Engineer: A loop methionine sits at the center of this site, on a DUF4232 domain-containing protein from Actinomycetes.

The target is: MLRSTLRGTTATTAAMAATVATVTALGGAATASAAPQTPTCHVSGLRASLSDKGGHQNGMSHEGTVLALTNTSGRTCALRGYPGLQLEDTRHKAVDTITSWGSTYFVPDPGKRTLVLKPGGSAEAALAWAHADAPRMVQAGYLRVTPPASRDHLTIPFEKTVTNGQLSVTALAYGIDVS

The starting minibinder is: MKLTKEELRKKLKQFKKAPEELVEEMIEIYFSEDPFKLFEEKKEEIMEKYKDKVNEKFMKAFFEDFYRLLKKYLGQ

This is the structural model for those sequences.
Amino acid sequence: MLRSTLRGTTATTAAMAATVATVTALGGAATASAAPQTPTCHVSGLRASLSDKGGHQNGMSHEGTVLALTNTSGRTCALRGYPGLQLEDTRHKAVDTITSWGSTYFVPDPGKRTLVLKPGGSAEAALAWAHADAPRMVQAGYLRVTPPASRDHLTIPFEKTVTNGQLSVTALAYGIDVS
Amino acid sequence: MKLTKEELRKKLKQFKKAPEELVEEMIEIYFSEDPFKLFEEKKEEIMEKYKDKVNEKFMKAFFEDFYRLLKKYLGQ
């Protein structure tokens, strides 16, 4: 008889009190926001360009270049990861594009890391493709470049023949070593 | 018309990162008695030998282009 009354009133109350104290002490520290994050670079504050910096990247039927995203926003912003890529024909029509992330034929993948770009700073990725004959050849006129974590893109001239619409691209880094 | 050794070397060296030893091995295969057979027999060994000096994607692209050279200049 005494056991039933004590179960209903005392055991549950003591357990709840201890749980509340523990949660309060941990909740504040665990829920604190991280230090202010550098904002992600918006597509409107970036310019895309291609460059054969460090020399011509060439194989017999393979070619490569360096894609740069330059911060034109006037304020510091961050980028991390792989750019999204989409080929367009000479009439700006999107064509089916296959993108392989990682090392290209010419450049080892530097791997993902957060880049902090001051005004005028650049993030770079190596870009490579084949131009040998295959059942599906893309006569590109333009390249759409979507910065990481963006829903919008930049469009730049890209007058290349691309075997199977396949592009290889590295992660963005502060610089690409093409040597 | 067959390539000379110097013409072939120039083509293979378009891959600027190709090790010189690798280039010379491919030349030896090209001028062998049966280059298609020898290439198929050796390509896994050569892949293992050089993939850590460059990268696997490099080796695949290099082999694809070498095979195209074999077909173009020595095929049929």

How do they meet?

Analyst: The structures and binding changes alike come from a model's calculations, not from measurement. The target's Met60 is surrounded by binder residues: Leu12 and Gln14 in helix 1, Phe15 in the following loop, and Asp65 and Leu69 in helix 4. Asp65 also hydrogen-bonds to target Ser61 and His62. In a second target loop, Tyr105 rests against the binder's Lys57, Phe58 and Ala61.

Engineer: Call the best design so far the parent. What does N55H do, in the binder loop before helix 4?

Analyst: Computed binding goes up, and this mutant becomes the parent. Asn55 only grazes the target's second loop, whereas His55 hydrogen-bonds to the backbone of Thr104 and lies against Phe106, Val107 and Pro108. The ring probably suits this spot by offering both a polar nitrogen and a flat face. Binder Lys57 also gains a hydrogen bond to target Ser168.

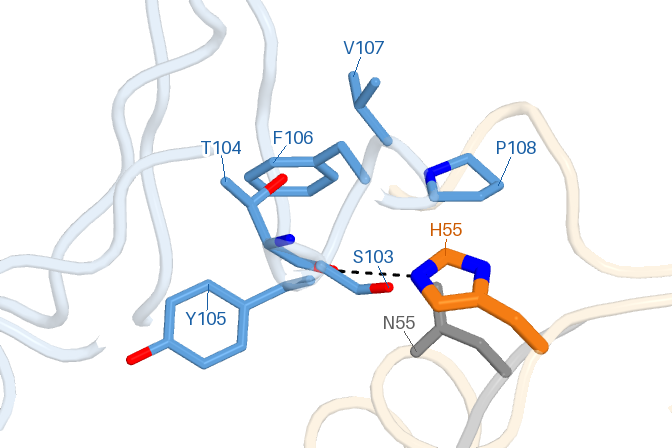
N55H beside target Ser103 through Pro108, with the old side chain gray, the new one orange and target residues blue. Here and below, any dashes link polar atoms that lie close in one sampled model; the discussion ignores those that don't recur across predictions.

Engineer: What about Q14E, in helix 1?

Analyst: It scores far below the parent and is dropped. In this parent, Gln14 sits in light contact with target Asn58, Gly59 and Met60. Glutamate keeps the shape and adds a negative charge, but the model cannot place the mutant reliably, so no contacts explain the loss.

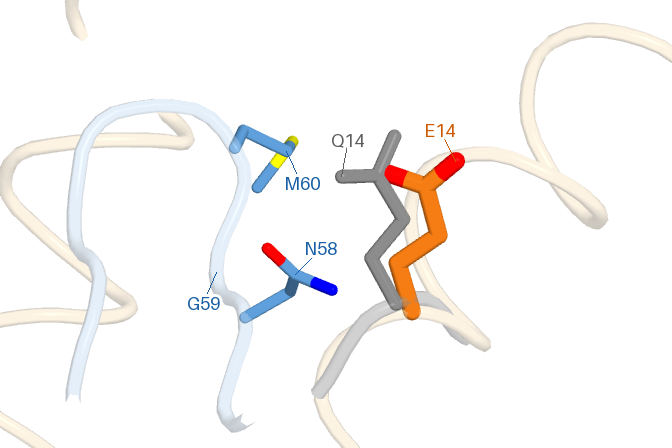
Q14E laid onto the parent's pose, near target Asn58, Gly59 and Met60.

Engineer: And F62M, in the binder's helix 4?

Analyst: That mutant is much less likely to bind, by the model, so Phe62 stays. The ring only brushes target Met60, and with methionine there is no dependable arrangement of the complex. Phe62 may support the binder's own fold, though that is an inference.

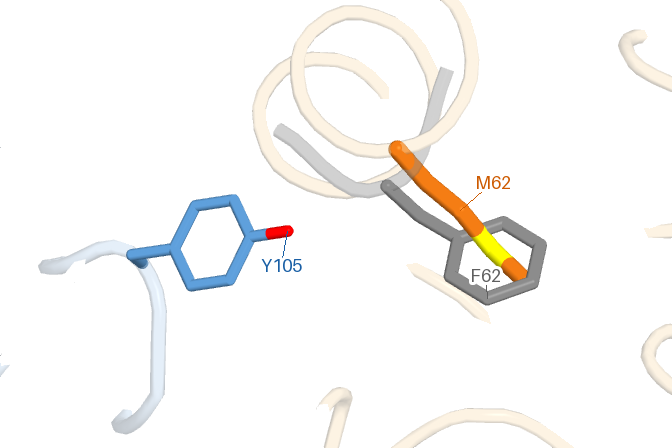
F62M shown with target Tyr105.

Engineer: How does Q14Y fare?

Analyst: It is predicted to be very harmful and is discarded. A bulky aromatic ring replaces an amide at the edge of the target's Met60 loop. Crowding is conceivable, but the mutant's position is too uncertain to show it.

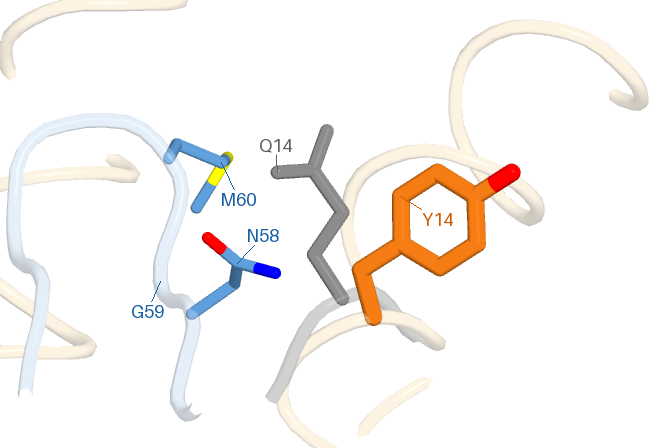
Q14Y overlaid on the parent's pose, with target Asn58, Gly59 and Met60.

Engineer: What happens with F15S, in the loop after helix 1?

Analyst: Computed binding falls steeply, and the parent stands. Phe15 nestles against target Gly59, Met60 and Phe106, bridging both loops. Serine trades that for a hydrogen bond to target Tyr105, and other contacts shift, with binder Ala61 leaving target His62. A small polar group apparently cannot replace the ring's broad surface.

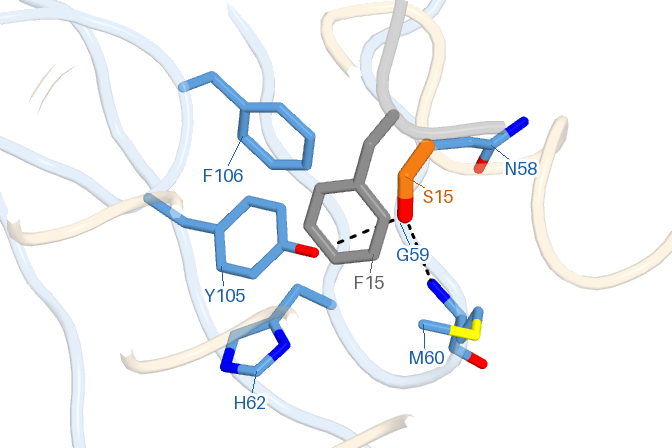
F15S among target Gly59, Met60, His62, Tyr105 and Phe106.

Engineer: What does K57L do, in helix 4?

Analyst: It scores below the parent and is not kept. Lys57 hydrogen-bonds to the target's Ser103 backbone and Ser168 while lying along Thr104 and Tyr105. Leucine touches Ser103 and Thr104, but its side chain cannot hydrogen-bond. A purely nonpolar group seems a poor match for this hydroxyl-rich patch.

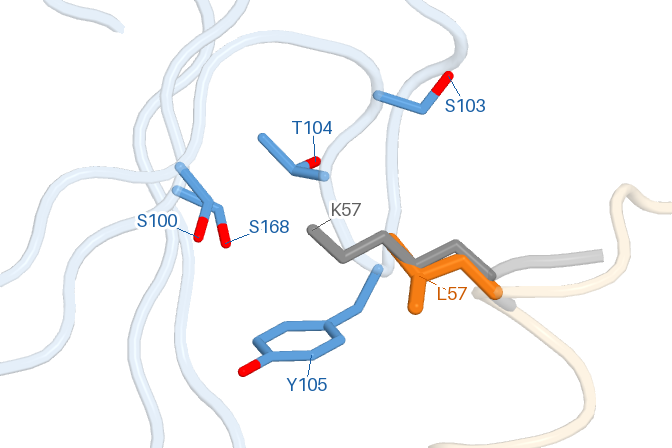
K57L with target Ser103, Thr104, Tyr105 and Ser168.

Engineer: And F15Y?

Analyst: This mutant is more likely to bind, by the model, so the parent now carries Tyr15 along with His55. Tyrosine preserves the ring's contacts with target Gly59, Met60 and Phe106, and adds a hydrogen bond to His62. Unlike serine, it supplies a hydroxyl without giving up the packing, which plausibly explains the gain.

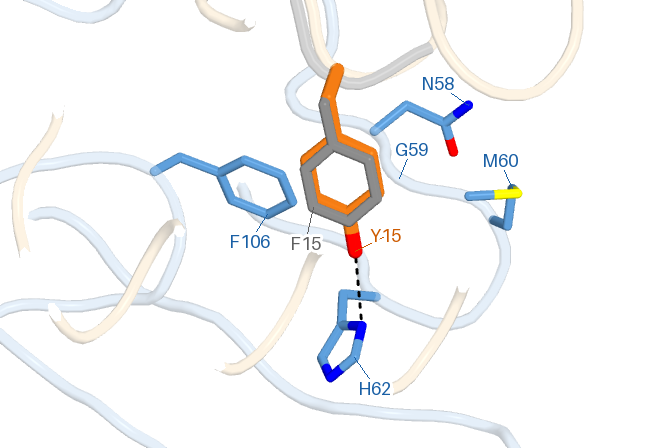
F15Y among target Gly59, Met60, His62 and Phe106.

Engineer: What about L12I in helix 1, together with H55N?

Analyst: The pair scores far below the parent, and neither mutation is retained. Binder residue 12 only skims target Met60 either way. Going back to Asn55 gives up the bond to the target's Thr104 backbone and the close fit against Phe106 through Pro108. Binder Lys11, Lys17 and Lys57 lose contacts too. The earlier N55H result suggests the reversal contributes, but isoleucine's share is unknown.

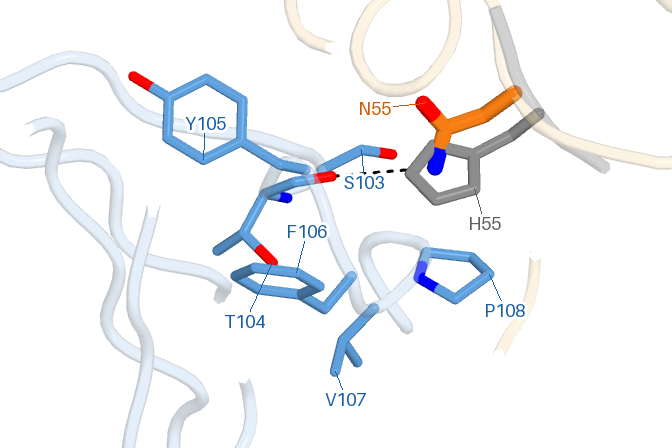
H55N beside target Ser103 through Pro108.

Engineer: How does K57Q compare?

Analyst: It is predicted to be harmless, with no clear gain, so Lys57 remains. Glutamine rests on target Ser103 without lysine's hydrogen bonds, and binder Phe58 loses contact with target Tyr105. Those bonds therefore look dispensable, and their loss alone cannot explain leucine's result. A flexible, polar side chain may be what matters here.

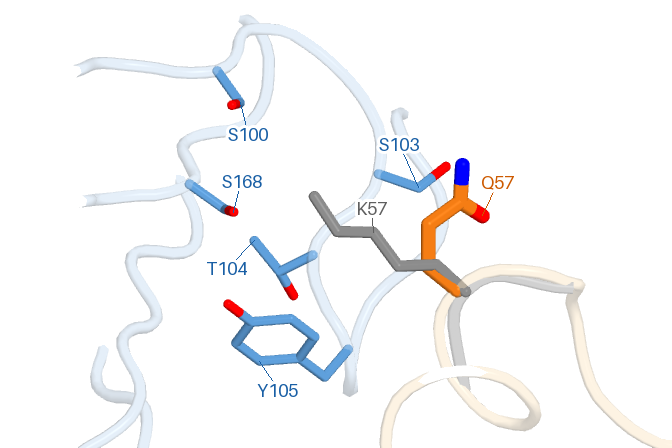
K57Q with target Ser103, Thr104, Tyr105 and Ser168.

Engineer: And K16R, in the loop after helix 1?

Analyst: Computed binding goes down sharply, so the parent keeps Lys16. Lysine makes glancing contact with target Gly55 and His56, while arginine finds no lasting partner, and binder Lys11 comes off target Met60. The charge is unchanged, and these modest differences do not explain so large a drop.

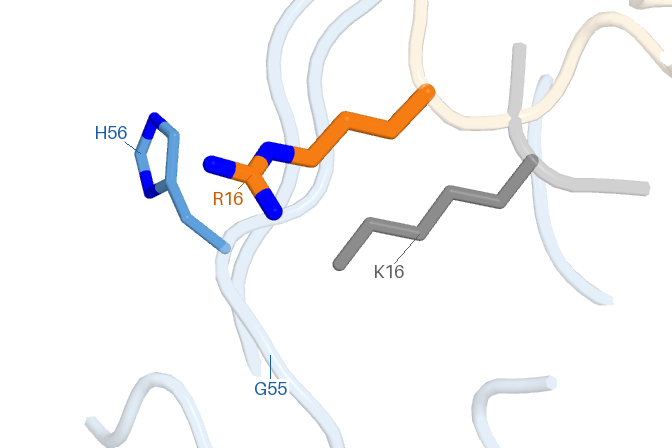
K16R near target Gly55 and His56.

Engineer: What comes of combining Q14L with E64H, in helix 4?

Analyst: Together they are predicted to be very harmful, and both are dropped. In the current parent, Gln14 hydrogen-bonds to target Asn58 and lies against Gly59 and Met60, while Glu64 hydrogen-bonds to target His62. Both polar partners are replaced at once, and the mutant has no trustworthy placement, so neither mutation can be singled out.

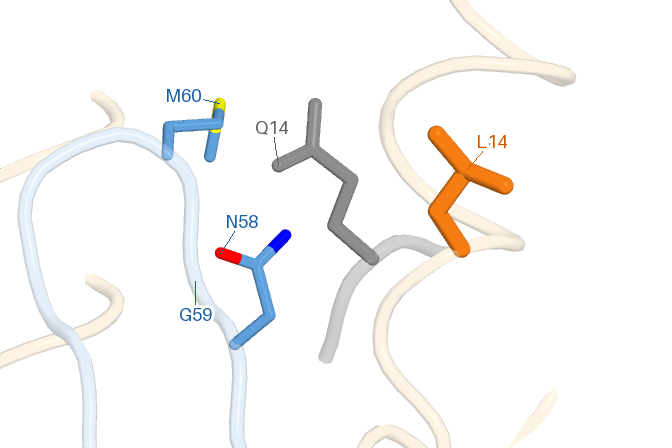
Q14L laid onto the parent's pose, beside target Asn58, Gly59 and Met60.

Engineer: How about L12A with Y15H?

Analyst: That mutant is far less likely to bind, by the model, and the parent is unchanged. Alanine trims a side chain at the fringe of target Met60. Histidine puts a smaller, more polar ring where Tyr15 meets target Met60, Phe106 and His62. Lost nonpolar surface could matter at either position, but the predicted complex is too uncertain to tell.

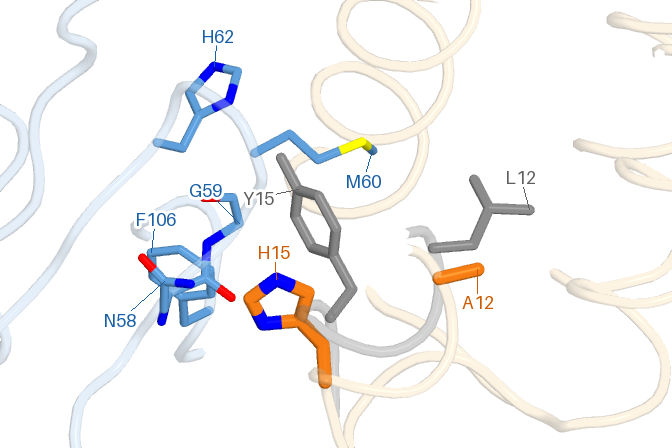
Y15H and L12A overlaid on the parent's pose, with target Gly59, Met60, His62 and Phe106.

Engineer: What does K11F do, in helix 1?

Analyst: It scores far below the parent and is set aside. Lys11 leans on target Met60, presumably through its flexible carbon chain. Phenylalanine often pairs well with methionine, yet here the model finds no convincing way to seat the binder. Rigid bulk or lost charge might be responsible.

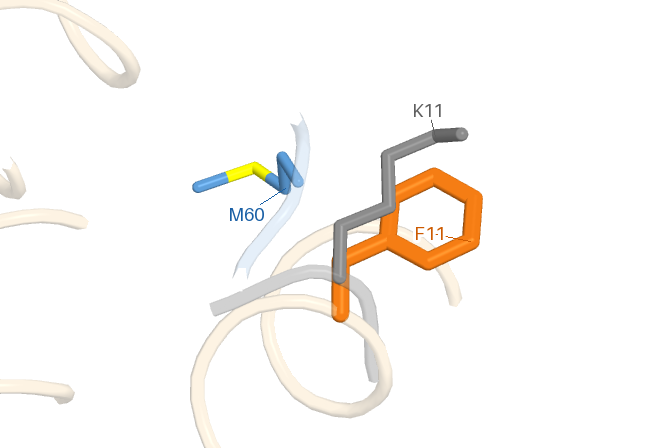
K11F laid onto the parent's pose, next to target Met60.

Engineer: And E64D?

Analyst: Computed binding stays about level, and Glu64 is retained. The shorter acid loses the hydrogen bond to target His62 and has no consistent contact of its own. Binder Lys11 also parts from target Met60, and binder Arg68 from target Ala132. None of those contacts appears essential, so losing the Lys11 contact is unlikely to explain the earlier drops by itself.

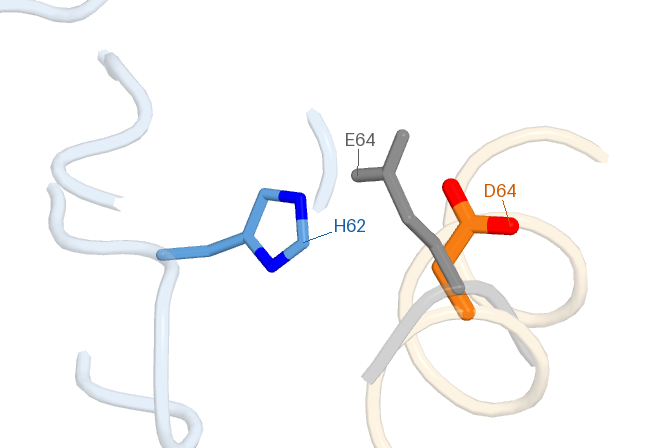
E64D beside target His62.

Engineer: What about Q14E together with L69E, in helix 4?

Analyst: The pair scores above the parent and replaces it. Glu14 stays against target Gly59 and Met60, exchanging glutamine's hydrogen bond to Asn58 for one to the Met60 backbone. Glu69 lies against Met60, as leucine does, and binder Tyr15 gains a bond to the target's Gly59 backbone. These backbone bonds may secure the loop. However, Q14E alone is predicted to be very harmful in the earlier parent with Phe15. The difference could come from Tyr15, Glu69 or both, so neither new mutation earns the credit alone.

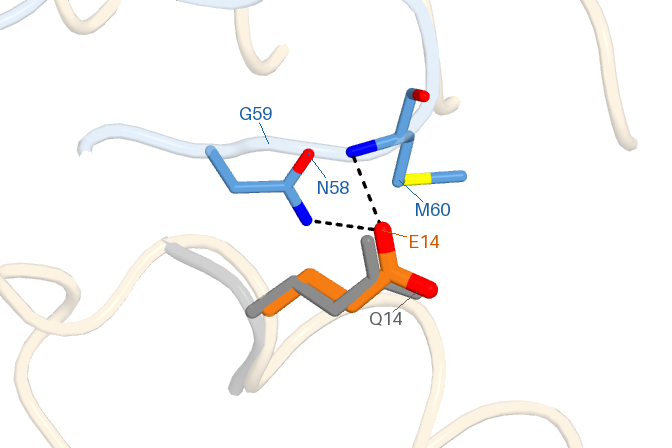
Q14E with target Asn58, Gly59 and Met60.

Engineer: Which design is best overall?

Analyst: That one, carrying Q14E, F15Y, N55H and L69E. Its computed binding is far above the starting design's, and its interface is predicted with confidence.

Its sequence is: MKLTKEELRKKLKEYKKAPEELVEEMIEIYFSEDPFKLFEEKKEEIMEKYKDKVHEKFMKAFFEDFYRELKKYLGQ

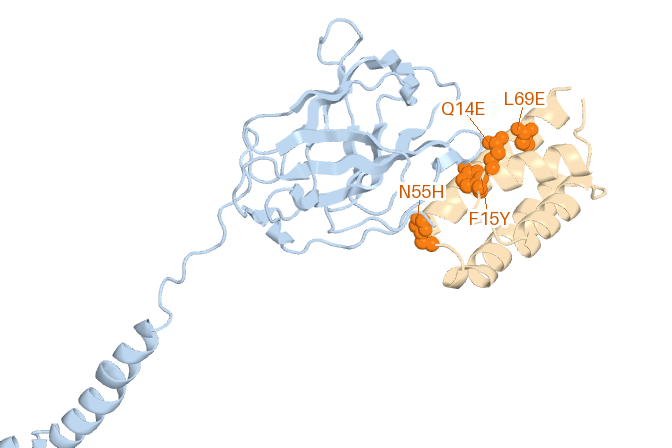
The whole final complex, with the target pale blue, the binder pale orange and side chains that differ from the start as orange spheres.

Engineer: So what does this target want from a binder?

Analyst: The predictions favor rings that both pack and hydrogen-bond. Binder Tyr15 spans target Met60 and Phe106 while reaching His62, and binder His55 covers Phe106 through Pro108 while bonding to the Thr104 backbone. Glutamates at binder positions 14 and 69 are favored as a pair alongside Tyr15. Position 57 accepts lysine or glutamine, and position 64 either acid. Binder Lys17, Phe58, Ala61 and Asp65 also carry the modelled interface, though no mutant tests them.

The predictions argue against serine at binder position 15, leucine at 57, and tyrosine at 14, or glutamate there without the accompanying changes. They also favor keeping the binder's Lys11, Lys16 and Phe62, where the replacements tried are very costly despite modest contact with the target.